# Editing an antibody Fv against ZapA

The starting design was an antibody Fv modelled against a largely helical surface of ZapA, a cell division protein from Hoylesella saccharolytica.

Starting design: VH: QVQLVQSGAEVKKPGSSVKVSCKASGGSIYRYLVSWVRQAPGQGLEWMGGIIPIYGIINYAQKFQGRVTITADESTSTAYMELSSLRSEDTAVYYCARSSSSRFLGPFAVWGKGTTVTVSS VL: QSVLTQPPSVSAAPGQKVTISCSGSSSNIEYNYVSWYQQLPGTAPKLLIYDDNKRPSGIPDRFSGSKSGTSATLGITGLQTGDEADYYCGTKMWFGGPSAVFGGGTKLTVL

Target: MAKDKRDKLKIRLTVYGKEFSVNTPREDEEYYRKAALLVTDLVNFYAERFNKHKEKDEIFLMTLIDVAFRFAKTAANTDAEPYKEVINMLSEEIEACLHETSDE

The predicted pose of the binder on its target:
Amino acid sequence: MAKDKRDKLKIRLTVYGKEFSVNTPREDEEYYRKAALLVTDLVNFYAERFNKHKEKDEIFLMTLIDVAFRFAKTAANTDAEPYKEVINMLSEEIEACLHETSDE
Amino acid sequence: QVQLVQSGAEVKKPGSSVKVSCKASGGSIYRYLVSWVRQAPGQGLEWMGGIIPIYGIINYAQKFQGRVTITADESTSTAYMELSSLRSEDTAVYYCARSSSSRFLGPFAVWGKGTTVTVSS
Amino acid sequence: QSVLTQPPSVSAAPGQKVTISCSGSSSNIEYNYVSWYQQLPGTAPKLLIYDDNKRPSGIPDRFSGSKSGTSATLGITGLQTGDEADYYCGTKMWFGGPSAVFGGGTKLTVL
């Protein structure tokens, strides 16, 4: 609570038809919205091409590896700490998604 | 409706560089793949590379890696391609092309008219 | 790295039908949408067919596209002298970044 003195917003993100709530400083909102757009674009790209050959969770993993590969390659060329945090957060979201019941 | 307006023809000496511009008029490049495609005299189309400005994602064909730089200026809706260490084999028409608005990596629906670059001593 | 193979030329008389093939691989044609581009002499390419078989507005229905496995086909019926052009197939791919590939092109002559 004391670590961030900026006002925070609760924003809703839509990622491939799923809604998520995030608390974020105002100046970070655009990064979350760009991330939601990119993930949605990539899931759509893989789904349109592979929906008859791959299950939904495989398409999500393809999207994740795609994003993670690019971040990992960028991290090798720059300061990796901000990218490591994003990669970890995405990994945690996927892990949470995979632990949801099959009726989900 | 959207037009891609390219900079004028260039005559260059070997070893120099050229920078070609591609301005979107009546539209945007921000959320689109903008690519550069060249065509040497009597030859086919050759993809050089592209940029998706919103994501800052750039990729180059292996043949041009190290010699080509593609950038975009979102405030002017202009993409740029700079090709360095020019050789006579780089004499070509250089097109910019933008993907369709309806789909990530959609077809190249909009093309510039081309920029002729002539490399001669 | 995949090369899309087209015949270098095809010809037919006005009113006839012609097809132009485009052969590739799973990584380009099978798993990605195929587009076709028409390049009239001295002009920039123009999108003719997208998403394997769809026509943009303004393209007459005598132009058609199809895809089977790693091969795509452009069909042109009712040939007109104004159809004399170079025709290119193309696909876009993605892995960590965009890429595109074009076929070598096919010169159509209307005799």

All structures here were predicted, and every binding outcome was computed from them rather than measured. H: and L: mark the binder's heavy and light chains, unprefixed residues belong to the target, and numbering runs sequentially along each chain.

In CDR-H2, H:Tyr55 lay against Leu37 and Leu38, with H:Ile54 on Lys34 and H:Ile57 on Arg70. H:Arg31 and H:Arg103 formed salt bridges with Asp41 and Glu48, respectively, while H:Phe104 and H:Leu105 together covered Asp41, Leu42 and Phe45. L:Tyr31 met Phe50, L:Asn32 hydrogen-bonded to Arg49, and L:Trp94 spanned Leu42, Phe45 and Asp66. Each variant was compared with the baseline, meaning the best design up to that point.

## H:Tyr55Pro/L:Tyr33Arg

With H:Tyr55Pro/L:Tyr33Arg, predicted affinity decreased sharply, and the start remained the baseline. H:Tyr55 had hydrogen-bonded to Asp41 and the backbone of Leu37 and Leu38, whereas L:Tyr33 only grazed Glu48 and Arg49. Proline lacks tyrosine's reach and hydroxyl, which may have mattered, but the variant could not be placed reliably and neither edit was isolated.

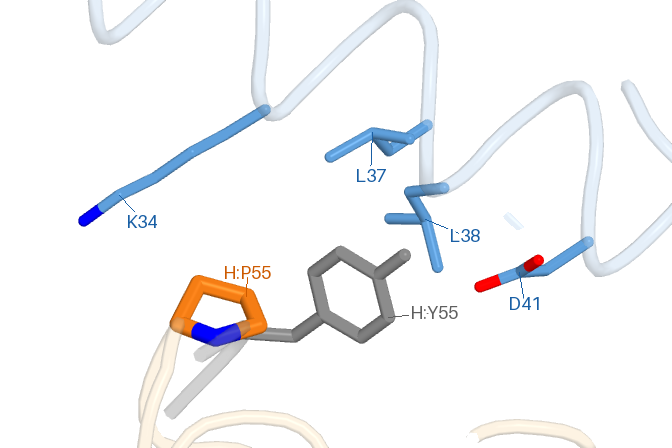
H:Tyr55Pro is overlaid on the earlier pose, with the old side chain gray, the new one orange, and target Lys34, Leu37, Leu38 and Asp41 blue. Each close-up shows one of several predicted models, with close polar atoms joined by dashes; the text counts only contacts that most of the models share.

## L:Tyr31Leu/L:Trp94Phe

L:Tyr31Leu/L:Trp94Phe ranked far worse and was dropped. In CDR-L1, tyrosine's packing against Phe50 gave way to a leucine that merely brushed Arg49 and Phe50. In CDR-L3, L:Phe94 still met Leu42, Phe45 and Asp66, without tryptophan's hydrogen bond to Asp66. The binder also shifted, suggesting that the smaller side chains fitted this surface less well.

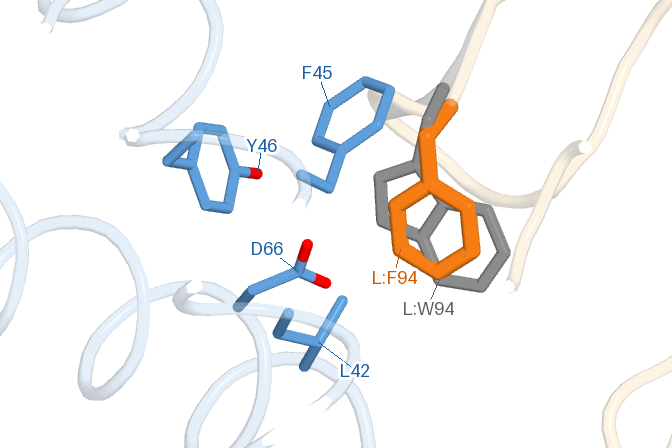
L:Trp94Phe appears with target Leu42, Phe45, Tyr46 and Asp66, the old binder overlaid on the new pose.

## H:Tyr55Val/L:Gly96Pro

The modelled interaction got much weaker with H:Tyr55Val/L:Gly96Pro, so the baseline stayed. No dependable pose emerged. Valine cannot supply the side-chain hydrogen bonding of H:Tyr55, and proline may have constrained CDR-L3 where L:Gly96 had skimmed Asp66 and Arg70.

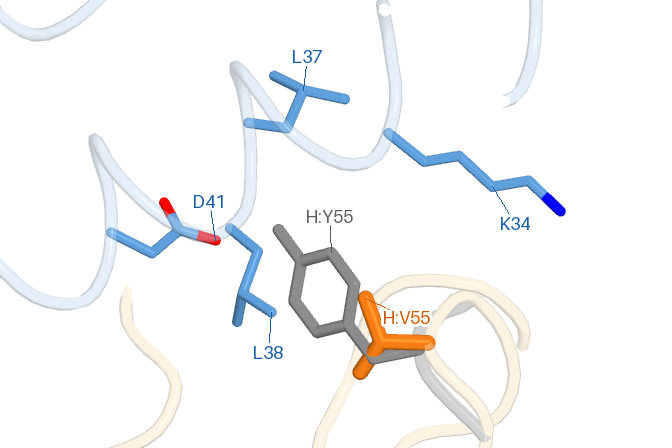
H:Tyr55Val is overlaid on the earlier pose beside target Lys34, Leu37, Leu38 and Asp41.

## H:Ile54Trp/H:Arg103Tyr

H:Ile54Trp/H:Arg103Tyr was predicted to impair binding severely and was discarded. H:Ile54 had rested on Lys34, and H:Arg103 in CDR-H3 had paired with Glu48. Added bulk at the first site or lost charge at the second could have been responsible, but the new pose was too uncertain to tell.

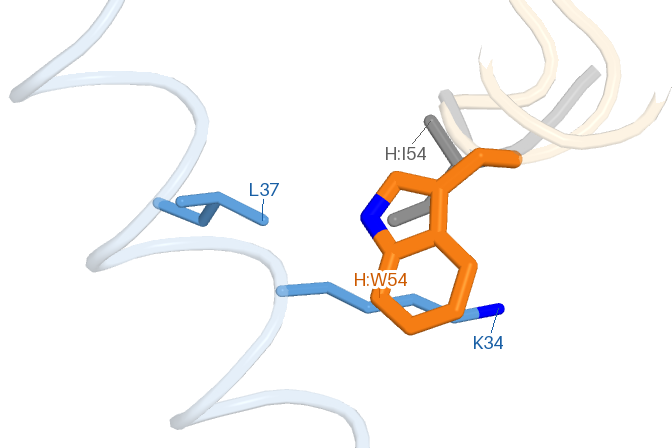
H:Ile54Trp is shown with target Lys34 and Leu37.

## H:Tyr55His/L:Tyr31Ile

H:Tyr55His/L:Tyr31Ile ranked far worse, leaving the baseline unchanged. Although histidine is aromatic and polar, it may be too short to bridge Leu37, Leu38 and Asp41 as tyrosine had. Isoleucine also removed the ring that had met Phe50. The new contacts could not be assigned with confidence.

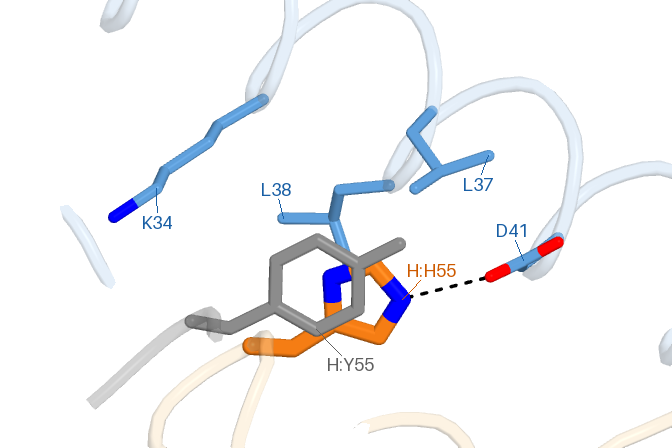
H:Tyr55His is shown with target Lys34, Leu37, Leu38 and Asp41.

## H:Ser99Asn/L:Trp94Phe

Predicted affinity decreased greatly with H:Ser99Asn/L:Trp94Phe, and neither edit was kept. Position H:99 made no consistent target contact in either form. L:Phe94 lay against Leu42, Asp66 and Arg70, giving up Phe45 and the Asp66 hydrogen bond. Elsewhere, L:Asn32 lost its bond to Arg49, L:Tyr33 settled against Glu48, and L:Asp51 came near that same acidic residue, where repulsion may have added to the cost.

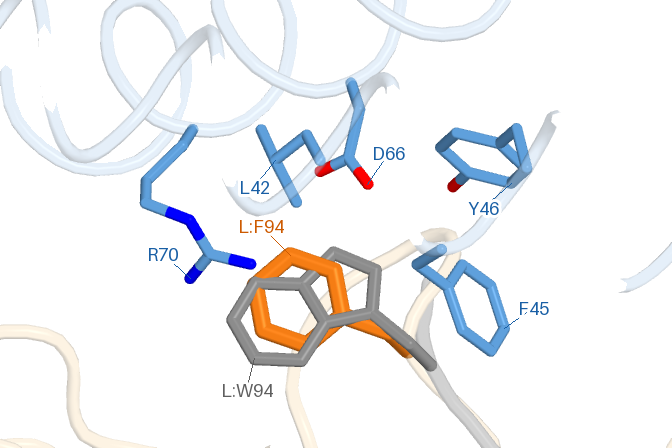
L:Trp94Phe is shown with target Leu42, Phe45, Tyr46, Asp66 and Arg70.

## H:Leu105Met/L:Tyr33Phe

H:Leu105Met/L:Tyr33Phe was predicted to improve binding and became the baseline. H:Met105 retained leucine's contact with Phe45, while L:Phe33 pressed against Glu48 and Arg49, which tyrosine had scarcely reached. Losing the hydroxyl may have let the ring lie along the carbon portions of those charged side chains, although the flexible methionine could also have contributed.

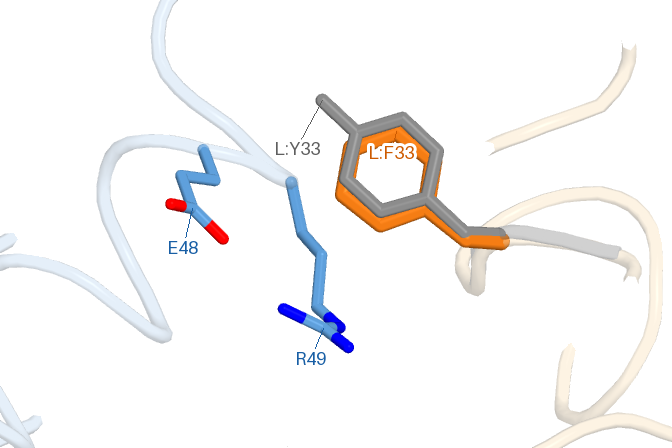
L:Tyr33Phe appears with target Glu48 and Arg49, the old binder overlaid on the new pose.

## H:Ala109Gly/L:Met93Trp

With H:Ala109Gly/L:Met93Trp, the modelled interaction got stronger, and both edits were carried forward. L:Met93 had only grazed Phe45, but L:Trp93 spread across Phe45, Arg49 and Phe50. A broad indole suits aromatic neighbours and arginine's flat face, making it the likelier contributor. Position H:109 had no stable target contact before or after, though an indirect effect remained possible.

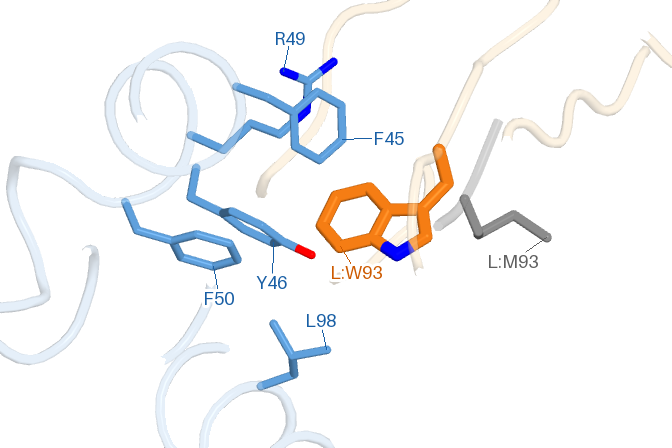
L:Met93Trp is shown with target Phe45, Tyr46, Arg49, Phe50 and Leu98.

## L:Phe95Leu/L:Gly97Ser

L:Phe95Leu/L:Gly97Ser ranked worse and was set aside. In the baseline, L:Phe95 covered Ile65, Asp66 and Phe69, whereas leucine found no lasting contact. L:Ser97, like glycine, just brushed Arg70. L:Trp94 gained packing against Asp66, but L:Trp93 lost its hold on Phe45, Arg49 and Phe50, suggesting that these CDR-L3 residues positioned one another.

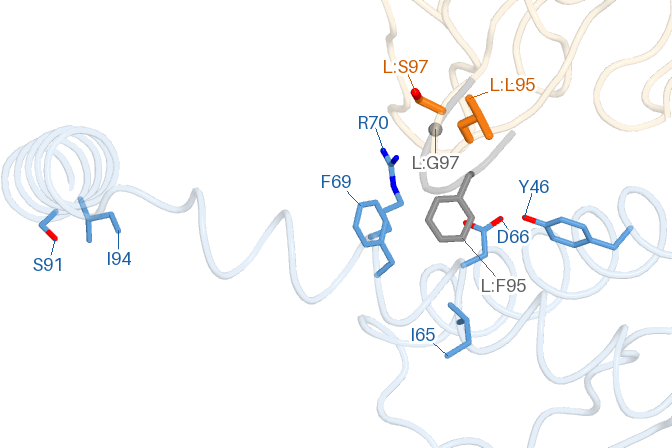
L:Phe95Leu/L:Gly97Ser is shown with target Tyr46, Ile65, Asp66, Phe69, Arg70, Ser91 and Ile94.

## L:Trp93Phe

On its own, L:Trp93Phe decreased predicted affinity, so tryptophan stayed. Packing across Phe45, Arg49 and Phe50 shrank to a glancing contact with Phe45. H:Phe104 also came off Leu42, and L:Phe95 off Asp66. Aromatic character alone was apparently insufficient, since phenylalanine, like the original methionine, offered less surface than tryptophan.

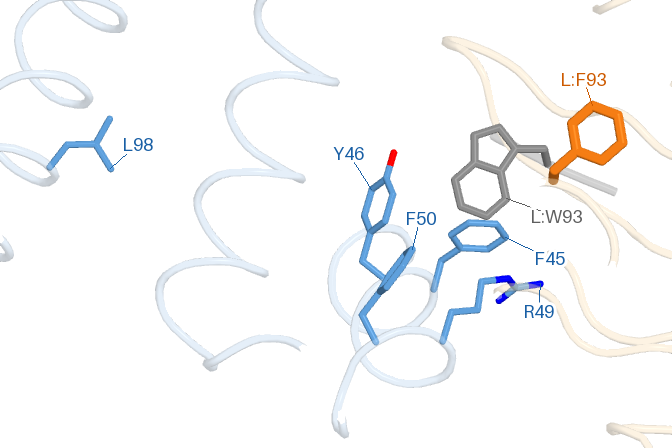
L:Trp93Phe is shown with target Phe45, Tyr46, Arg49, Phe50 and Leu98.

## H:Phe104Pro/L:Tyr31Leu

H:Phe104Pro/L:Tyr31Leu weakened the modelled interaction and was not kept. H:Phe104 had covered Asp41, Leu42 and Phe45, but proline reached only Asp41. L:Leu31 preserved tyrosine's contacts with Phe50 and His53. L:Trp94 traded its hydrogen bonds to Tyr46 and Asp66 for packing on Asp41 and a backbone hydrogen bond with Arg70, and L:Trp93 gained Tyr46. Lost hydrophobic coverage in CDR-H3 was a plausible cause, though not an isolated one.

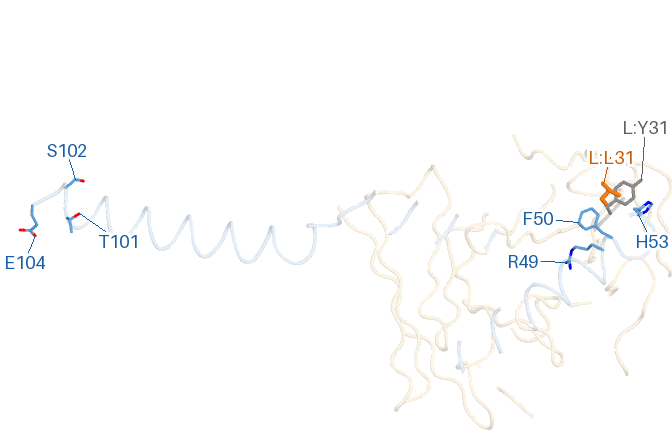
L:Tyr31Leu is shown with target Arg49, Phe50, His53, Thr101, Ser102 and Glu104.

## L:Trp94Tyr

Predicted affinity increased with L:Trp94Tyr, which joined the baseline. Tyrosine kept the packing on Leu42 and Phe45 and the backbone hydrogen bond with Tyr46. It lay against Asp66 instead of hydrogen-bonding to it, so that bond appeared dispensable. Neighbouring L:Trp93 gained contact with Tyr46, perhaps because the narrower ring let the loop settle more closely.

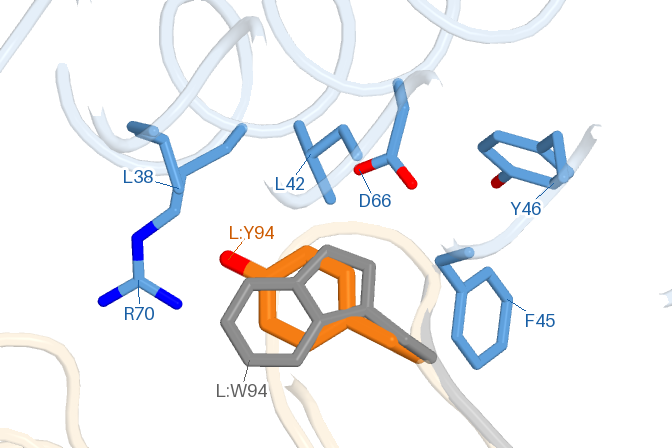
L:Trp94Tyr is shown with target Leu38, Leu42, Phe45, Tyr46, Asp66 and Arg70.

## H:Tyr55Ile

The single edit H:Tyr55Ile ranked far worse, and the baseline stood. Without tyrosine's packing and hydrogen bonds around Leu37, Leu38 and Asp41, the binder had no reliable placement. Hydrophobicity alone seemed inadequate, and the earlier proline, valine and histidine variants were also consistent with a need for both the ring and its hydroxyl.

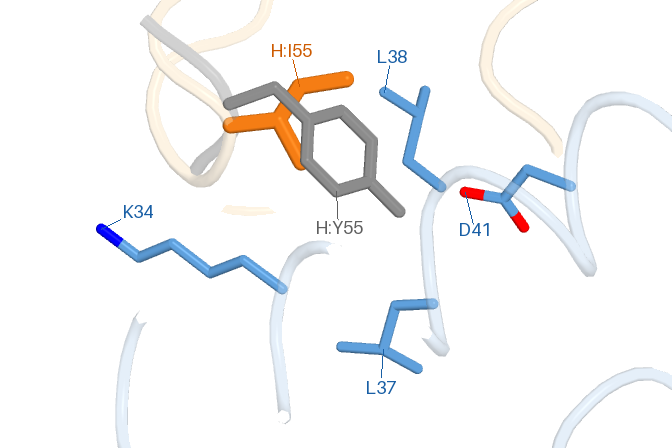
H:Tyr55Ile is overlaid on the earlier pose beside target Lys34, Leu37, Leu38 and Asp41.

## H:Ile57Phe

H:Ile57Phe was predicted to impair binding, so isoleucine was retained. Both side chains at this CDR-H2 position rested against Leu38 and Arg70, and the contacts did not explain the difference.

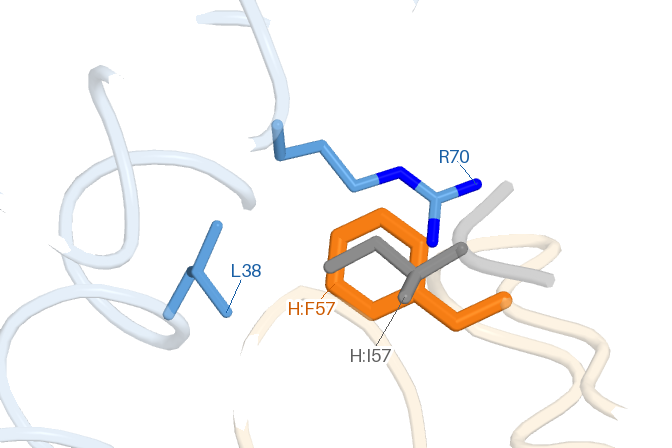
H:Ile57Phe is shown with target Leu38 and Arg70.

## L:Phe33Asp/L:Gly96Tyr

With L:Phe33Asp/L:Gly96Tyr, the modelled interaction got far weaker, and both edits were dropped. L:Asp33 replaced the ring's packing with a salt bridge to Arg49, but put a negative charge beside Glu48. L:Tyr96 leaned on Asp66 and Phe69, losing glycine's backbone hydrogen bonds with Asp66 and Arg70. H:Ile54 also lost its backbone hydrogen bond with Lys34, and L:Trp93 left Phe45 and Tyr46. Repulsion, loop distortion or both could have been responsible.

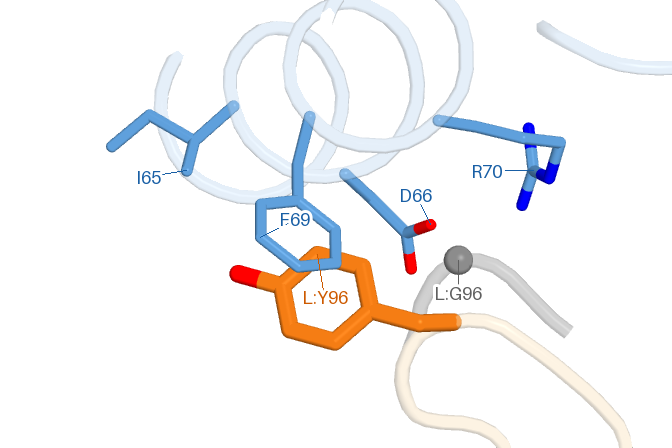
L:Gly96Tyr is shown with target Ile65, Asp66, Phe69 and Arg70.

## The resulting design and what ZapA wants

The best design carried H:Leu105Met/H:Ala109Gly/L:Tyr33Phe/L:Met93Trp/L:Trp94Tyr. It ranked far better than the start and had a confidently predicted interface.

Final design: VH: QVQLVQSGAEVKKPGSSVKVSCKASGGSIYRYLVSWVRQAPGQGLEWMGGIIPIYGIINYAQKFQGRVTITADESTSTAYMELSSLRSEDTAVYYCARSSSSRFMGPFGVWGKGTTVTVSS VL: QSVLTQPPSVSAAPGQKVTISCSGSSSNIEYNFVSWYQQLPGTAPKLLIYDDNKRPSGIPDRFSGSKSGTSATLGITGLQTGDEADYYCGTKWYFGGPSAVFGGGTKLTVL

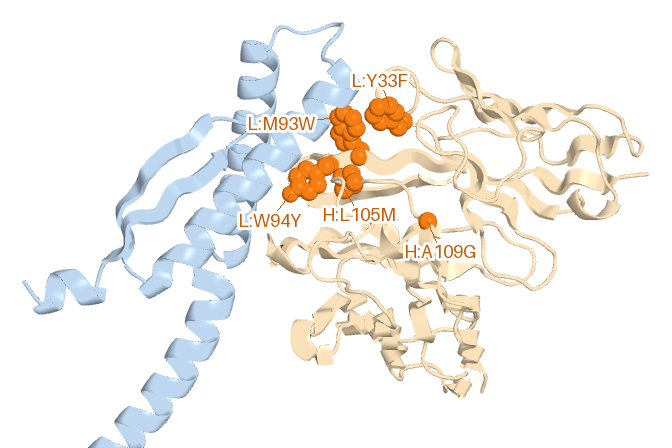
The whole final complex has the target in pale blue, the binder in pale orange, and side chains that differ from the start as orange spheres.

The predictions favored broad aromatic coverage of the target helix bearing Leu42, Phe45, Tyr46 and Phe50, together with a hydrogen-bonding anchor near Leu37, Leu38 and Asp41. Single edits gave the clearest preferences: tyrosine at H:55 as that anchor, tryptophan over phenylalanine at L:93, tyrosine over tryptophan at L:94, and isoleucine over phenylalanine at H:57.

Paired edits gave less certain support to rings at H:104, L:31, L:33 and L:95, arginine at H:103 opposite Glu48, and glycine at L:96 beside Asp66 and Arg70. The predictions argued most clearly against replacing H:Tyr55. They also disfavored shrinking L:Trp93, as well as variants carrying phenylalanine at L:94, proline in the contacting loops, or an acidic side chain next to Glu48.